Design review of a minibinder against a Pseudomonas phage tail protein

The target was a phage tail protein from an unclassified Pseudomonas, possibly a single domain of it. Its site was a patch of strands, loops and a short helix, where hydrophobic side chains lay among acidic ones.

Target sequence: MSIKLSPFRGDQPAPSVSTNGFALTINGEVFDFSPLQAGQALPATAVNSEWFTDEIIRAGDTLFVTLRLPYGLNPSDAVAFPEPILVTKAGTVKLPLDAGPDLAELPWPVDGEEAP

Starting minibinder, 94 residues: QSLIELIRKLIEKVKETDDPEREESIESLKLILEYVEAMGEEEAADKRIYSQLSATYSILSDPKTKKKLNPPRYFSKLARYMRRKAERYKKANQ

Folding the sequences together gives this model.
């Protein structure tokens, strides 16, 4: 399964995601796409979930999905510009972390970082 | 299989379901059929719309996924899209 992430500004937490290759479980809700045939593309508007933002495409034995990824006021680069996730085995999907350190709370940086 | 044939098969498949929203789906599919006939299949069809409709047919054929999928919402949105496409087609032809 290939999971693209579409960042959006929201106050909600990032979803819990797991998969078995043809089904996604999102926040405990199971979305089973195993009826899709190779070459078919299910529109996101036919899925009863706001987490899916683009077509669910089956190419061969691989599903391609796009999920919304909420970000806060200070997203990490991984959350703001997420790369697609290739999932090759069943289990939990690790999403990019939103929380980096608040840069306003860090000591004022100097050029060249620190001495060694 | 033509786009018109696929839409007609979808109407019959929806009639076979026990979906409480099946009449809404049938009405939307009949509107889509009307707009496709007005433009002609070559103008109305693209690979993406055909793939989407065939995907919804596959999903409707498997009852275990029915709760999480909302085909009436998709059919309603597609009907509105096809209406606008038919209107643009009409304006573009003299």
């Amino acid at each position: 399964m290939s999971i693209k992430l579409s960042p959006f500004r929201g106050d909600q937490p990032a979803p819990s995601v797991s998969t078995n290759g043809f089904a996604l479980t999102i926040n405990g809700e199971v979305f089973d796409f195993s009826p899709l045939q190779a070459g078919q593309a299910l529109p996101a508007t036919a899925v009863n979930s706001e987490w899916f933002t683009d077509e669910i495409i089956r190419a061969g034995d691989t599903l391609f999905v796009t999920l919304r990824l909420p970000y806060g006021l200070n997203p990490s680069d991984a959350v703001a510009f997420p790369e697609p996730i290739l999932v090759t085995k069943a289990g939990t999907v690790k999403l990019p972390l939103d929380a980096g350190p608040d840069l306003a709370e860090l000591p004022w940086p100097v050029d060249g970082e620190e001495a060694p | 299989q033509s786009l018109i044939e696929l839409i007609r098969k979808l109407i019959e498949k929806v009639k076979e379901t026990d979906d409480p929203e099946r009449e809404e789906s049938i009405e939307s599919l009949k509107l889509i059929l009307e707009y496709v006939e007005a433009m002609g299949e070559e103008e109305a069809a693209d690979k993406r719309i055909y793939s989407q409709l065939s995907a919804t047919y596959s999903i409707l054929s498997d009852p275990k996924t029915k709760k999480k999928l909302n085909p009436p919402r998709y059919f309603s949105k597609l009907a509105r899209y096809m209406r606008r496409k038919a209107e643009r087609y009409k304006k573009a032809n003299q």

Every structure and outcome described here was computed, and none was confirmed by experiment.

The starting binder used its third helix, the following loop and its fourth helix. The third helix lay against target P35, L36 and the stretch from G39 to P43, with binder R48 and Q52 reaching target E55. The loop met target F31, D32, P35 and A46 to N48, and the fourth helix rested on target P43, T45 and A46. Each design was made from, and compared with, the best one so far, called the working design.

Against the target, Q52I/Y74L made for a far worse predicted binder. Binder Q52 had rested on target P43 and hydrogen-bonded to E55, while binder Y74, in the fourth helix, had covered target P43, T45 and A46. The variant could not be placed reliably. Losing either the polar amide or the broad ring may have been responsible.

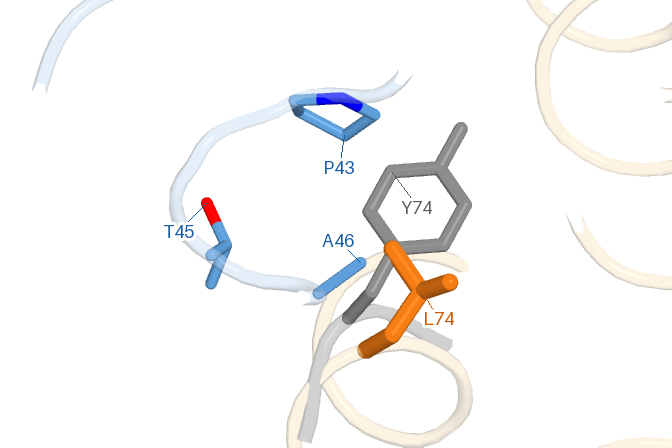
Binder Y74L beside target P43, T45 and A46, with the old side chain in gray, the new one in orange and target residues in blue. Here and below, any dashes link polar atoms that lie close in one sampled model; the text follows the consensus of the predictions, so the two can differ.

When the binder took on Q52Y/N70Q, its predicted engagement was impaired. Tyrosine put a bulky ring where glutamine had met target P43 and E55. Binder N70, in the loop, had bonded backbone to backbone with target A46, which glutamine could in principle also do. With no dependable model of the complex, neither edit could be singled out.

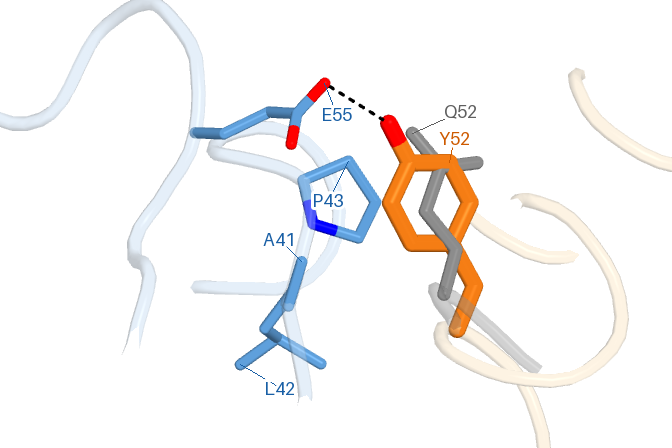
Binder Q52Y with target A41, L42, P43 and E55.

In silico, the affinity of A55L/L69M fell far below that of the working design. Binder A55 had sat against target Q40 and L42, and binder L69 against target V47. Leucine may have been too large for the space around the alanine, but the binding mode was uncertain and the loop edit could also have contributed.

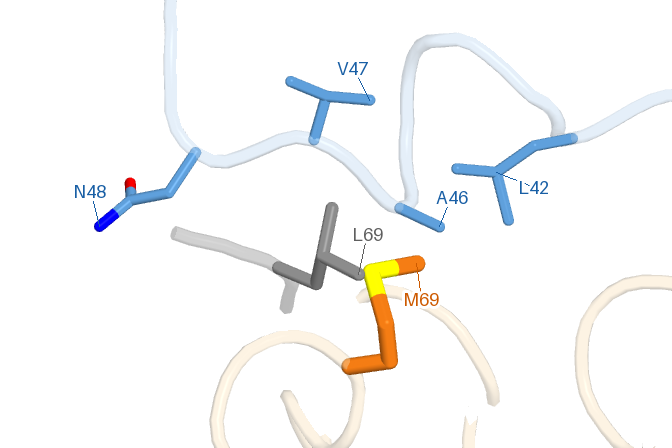
Binder L69M, laid onto the earlier design's pose, with target L42, A46, V47 and N48.

Next came L69T/K77R, modelled as a much looser binder than the working design. Threonine shortened the hydrophobic side chain that had touched target V47, and arginine kept the positive charge of a fourth-helix lysine that had leaned on target T45. No trustworthy arrangement emerged to explain the loss, and the starting sequence remained the working design.

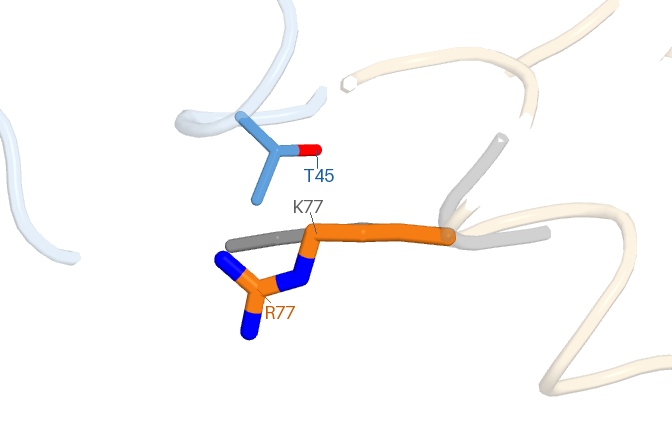
Binder K77R, laid onto the earlier design's pose, with target T45.

Following Q52H/T56I, the binder was expected to hold the target more tightly. Binder H52 kept the contact with target P43 and the hydrogen bond to E55, and also reached A41. One helical turn along, binder T56 had only grazed the target, whereas I56 settled against target A46. Binder L69 lost its contact with target V47. Fuller packing with the polar bond intact probably explained the gain, though the two contributions were not separated. Both edits entered the working design.

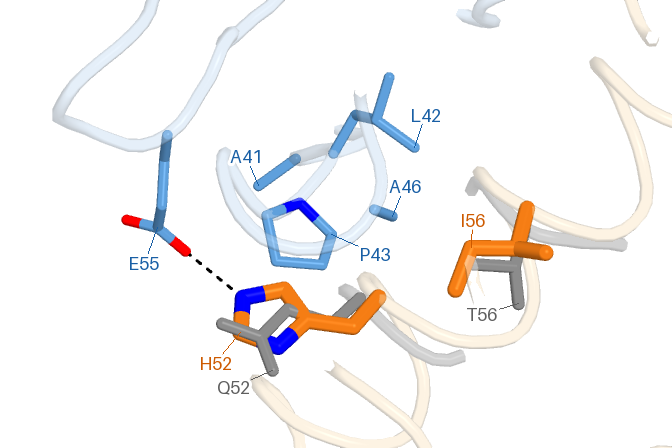
Binder Q52H/T56I with target A41, L42, P43, A46 and E55.

I59F made for a better predicted binder. In the working design, this third-helix isoleucine had touched target L36 and L42, and the phenylalanine kept those while extending to target F33 and P35. Binder I56 also gained target P43, although binder S54, A55 and S58 all lost their contacts with target Q40. Covering the hydrophobic patch with a larger, flat side chain apparently outweighed those losses, and F59 was carried forward.

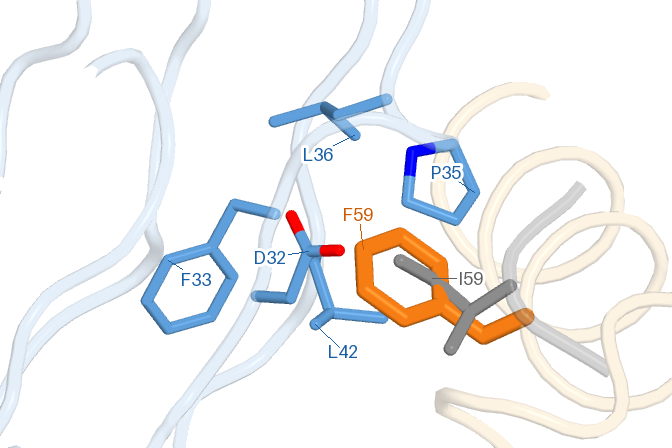
Binder I59F with target D32, F33, P35, L36 and L42.

With K67P/R73A, the binder's computed engagement was weakened. Binder R73, in the fourth helix, had lain along target T45 and formed a salt bridge with E50, whereas alanine merely brushed T45. In the loop, proline gave up binder K67's faint contact with target N48. The missing salt bridge was a plausible cause, although proline may also have restricted the loop backbone.

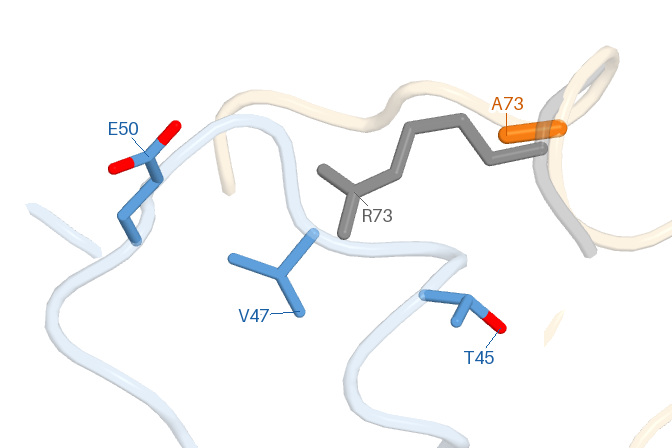
Binder R73A with target T45, V47 and E50.

The computed affinity of F59Y/T65Y declined steeply relative to the working design. Binder Y59 hydrogen-bonded to the backbone of target D32 but no longer reached L36. Binder Y65, in the loop, retained threonine's contacts with target D32 and P35 and added hydrogen bonds to D32 and S34. The new bonds thus gave no sign of the loss, which may have come from crowding or from the cost of taking hydroxyl groups out of water.

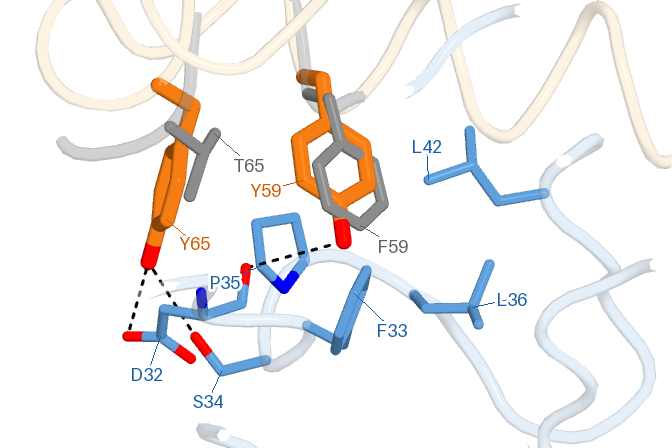
Binder F59Y/T65Y with target D32, F33, S34, P35, L36 and L42.

The next design, S51A/S58G, was predicted to bind more loosely. Binder S51 had hydrogen-bonded to the backbone of target A41, and alanine, lacking the hydroxyl, only skimmed the surface there. Binder position 58 hardly met target P35 as either serine or glycine. The lost bond could account for the result, as could glycine's tendency to destabilize a helix.

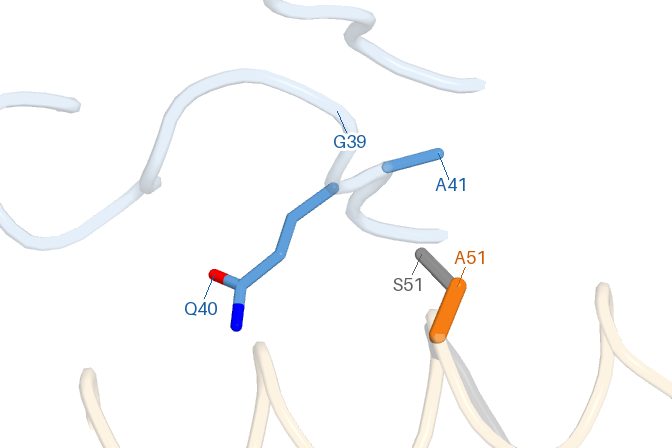
Binder S51A with target G39, Q40 and A41.

Following I4K, the binder was expected to bind about as tightly as the working design. This first-helix position made no lasting contact with the target as either residue. Some contacts shifted elsewhere with no clear net effect, and the edit was not kept.

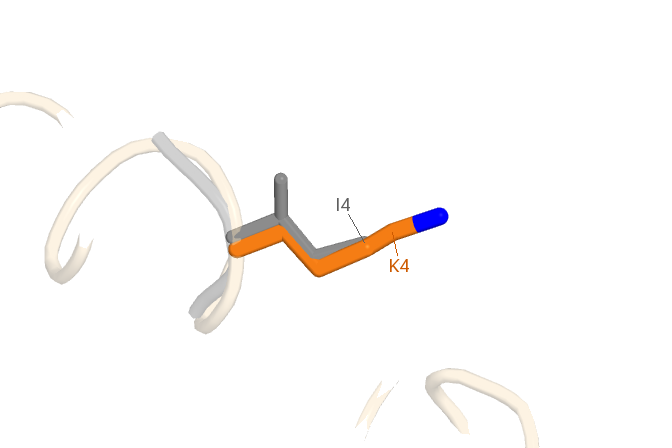
Binder I4K, with no target residue near enough to be drawn.

Against the target, S28F/S58N gave a better binder in the prediction. Where serine had scarcely reached target P35, binder N58 rested against it and hydrogen-bonded to its backbone. Binder R73 also gained bonds to the backbone of target T45 and V47. Binder position 28, in the second helix, stayed out of regular contact, so the longer reach of the asparagine amide was the likelier cause, though it was not tested alone. Both edits joined the working design.

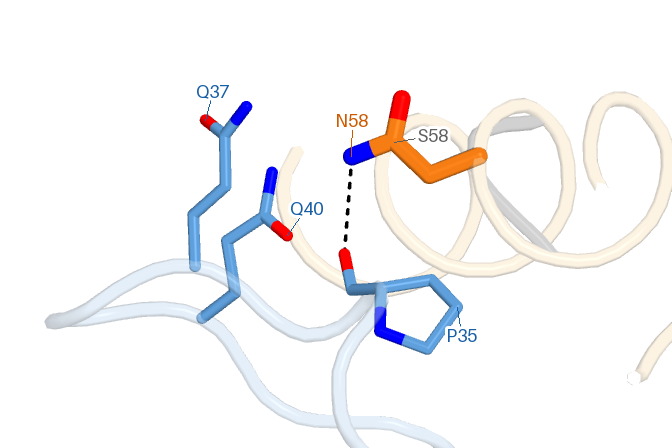
Binder S58N with target P35, Q37 and Q40.

When the binder took on N70D/Y74P, its modelled engagement was severely impaired. Binder D70 preserved the backbone bond to target A46 and the contact with N48, while binder P74 held target T45 and A46 but lost P43. That small change in contacts hardly explained so large a drop. Proline may have disturbed the fourth helix, and aspartate brought negative charge to an already acidic site.

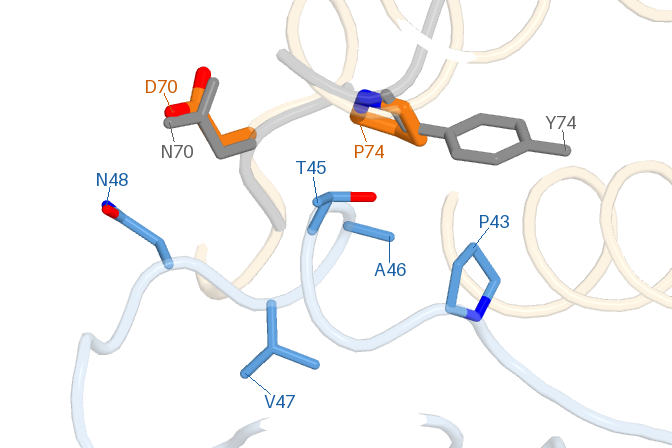
Binder N70D/Y74P with target P43, T45, A46, V47 and N48.

In silico, F59Y alone left affinity far below that of the working design. The ring still covered target F33, P35, L36 and L42, and tyrosine again bonded to the backbone of target D32, but binder N58 lost both its hydrogen bond and its packing with target P35. Here an added hydroxyl was enough to do the damage, perhaps because accommodating it shifted the helix against the hydrophobic patch.

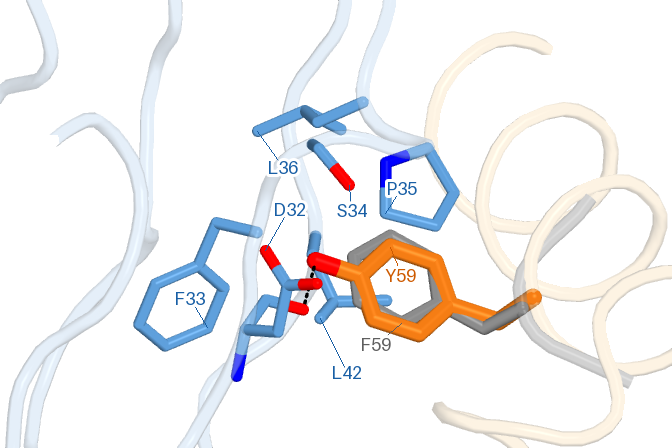
Binder F59Y with target D32, F33, S34, P35, L36 and L42.

S51L/H52V was evaluated next and came out as a far looser predicted binder. These edits removed the side chains that had hydrogen-bonded to the backbone of target A41 and to target E55, and the binder found no convincing position. Neither leucine nor valine can supply such bonds, which suggested that this part of the third helix needed polar groups.

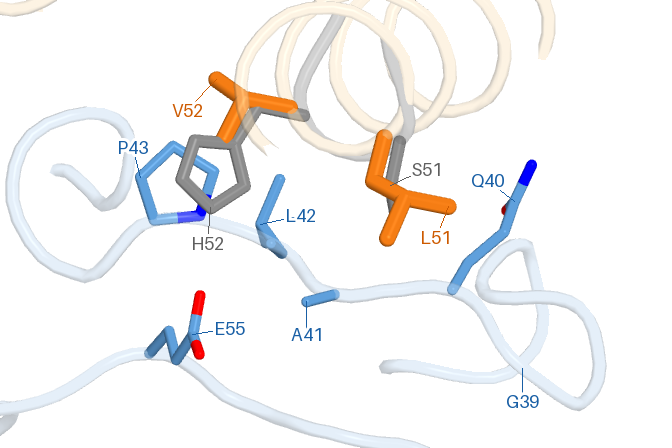
Binder S51L/H52V, laid onto the earlier design's pose, with target G39, Q40, A41, L42, P43 and E55.

After N58S/L69Q, the binder was expected to hold the target much less tightly. The reversion removed the asparagine that had bonded to target P35, while binder L69 had been only lightly in touch with target A46 and N48. The complex could not be modelled with confidence. Since earlier designs had docked with serine at binder position 58, suspicion fell on the loss of leucine, which may have supported the loop's shape.

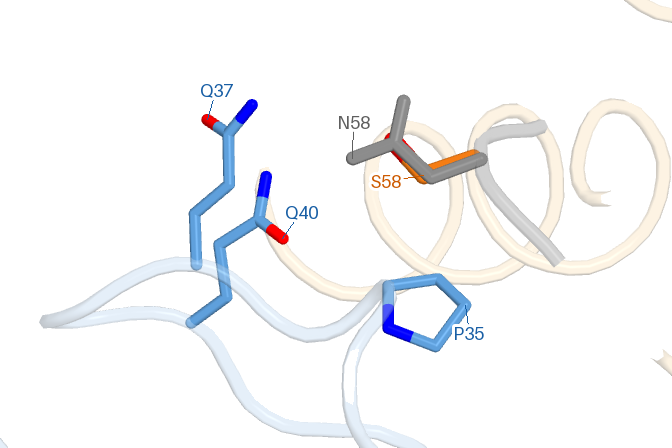
Binder N58S, laid onto the earlier design's pose, with target P35, Q37 and Q40.

L69S/Y74T made for a much poorer predicted binder. Small polar residues replaced the loop leucine and the ring that had spanned target P43, T45 and A46, and no reliable placement resulted. Every design that altered binder L69 or Y74 fared badly, although each carried a second edit that may have shared the blame.

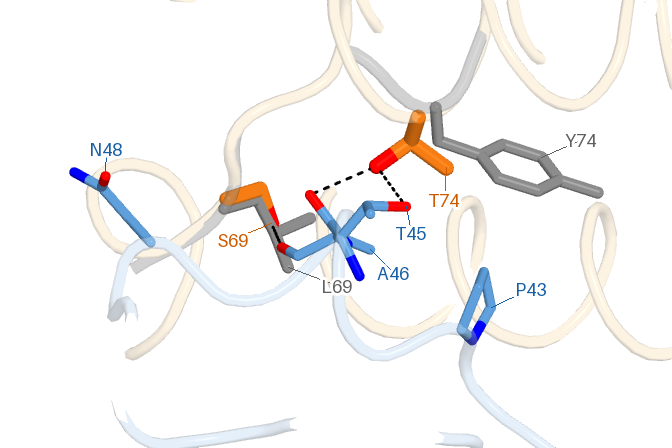
Binder L69S/Y74T with target P43, T45, A46 and N48.

With H52E/R73Q, predicted engagement was greatly reduced. Binder E52 still touched target P43, but set a negative charge beside target E55 in place of a hydrogen bond. Binder Q73 stayed against target T45 while losing the salt bridge to E50 and the backbone bonds to T45 and V47. Binder S51, A55 and N58 lost contacts too. Both edits made the binder more negative opposite acidic residues, a likely reason for the decline.

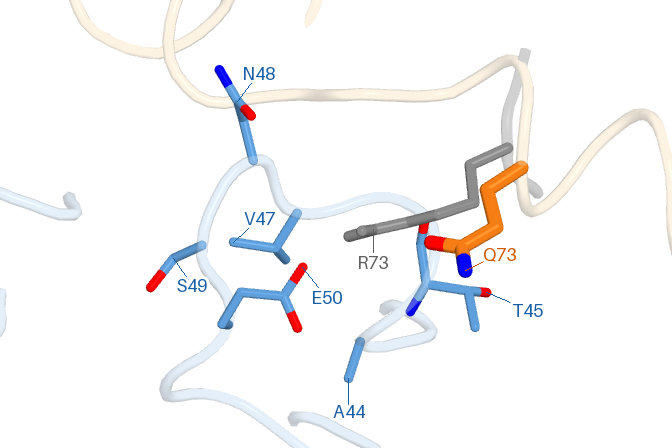
Binder R73Q with target A44, T45, V47, N48, S49 and E50.

The modelled affinity of T65N dropped sharply relative to the working design. The loop threonine had fitted against target D32 and P35, and asparagine made only glancing contact with them. A new hydrogen bond from binder N58 to target Q40 did not compensate. Threonine's compact, branched shape appeared to suit this spot.

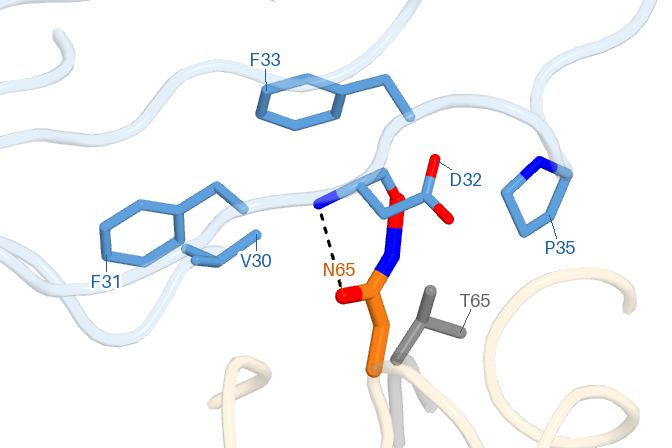
Binder T65N with target V30, F31, D32, F33 and P35.

The best design overall carried S28F/Q52H/T56I/S58N/I59F. It was predicted to bind far better than the starting sequence, and its interface was modelled with confidence.

Final sequence: QSLIELIRKLIEKVKETDDPEREESIEFLKLILEYVEAMGEEEAADKRIYSHLSAIYNFLSDPKTKKKLNPPRYFSKLARYMRRKAERYKKANQ

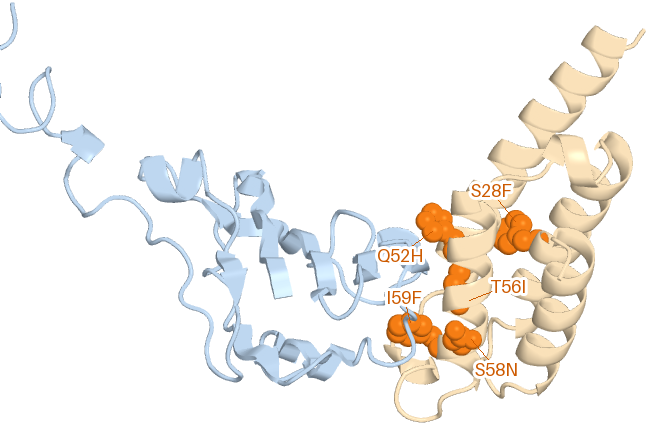
The whole final complex, with the target in pale blue, the binder in pale orange and the side chains that differ from the start as orange spheres.

Taken together, the predictions favored a third helix with a hydrophobic centre and polar groups beside it. The clearest preference was for phenylalanine at binder position 59, over target F33, P35, L36 and L42. Paired edits gave less direct support to a small residue at binder 55 against target L42, isoleucine at binder 56 against target A46, and histidine at binder 52, which combined packing on target A41 and P43 with a bond to E55. They also favored binder S51 and N58, bonding to the target backbone at A41 and P35 respectively.

Beyond that helix, the predictions favored threonine at binder 65 against target D32 and P35 and, less directly, leucine at binder 69, arginine at binder 73 facing target E50, and tyrosine at binder 74 across target P43, T45 and A46. Binder K68 and N70 tied the loop to the target backbone. Binder R48, K64 and K68 formed salt bridges with target E55, D32 and E29 respectively, though these positions were never edited. The changes to avoid, by the same predictions, were tyrosine at binder 59, asparagine at binder 65 and probably also added negative charge at the interface, aliphatic replacements at binder 51 and 52, and smaller side chains at binder 74.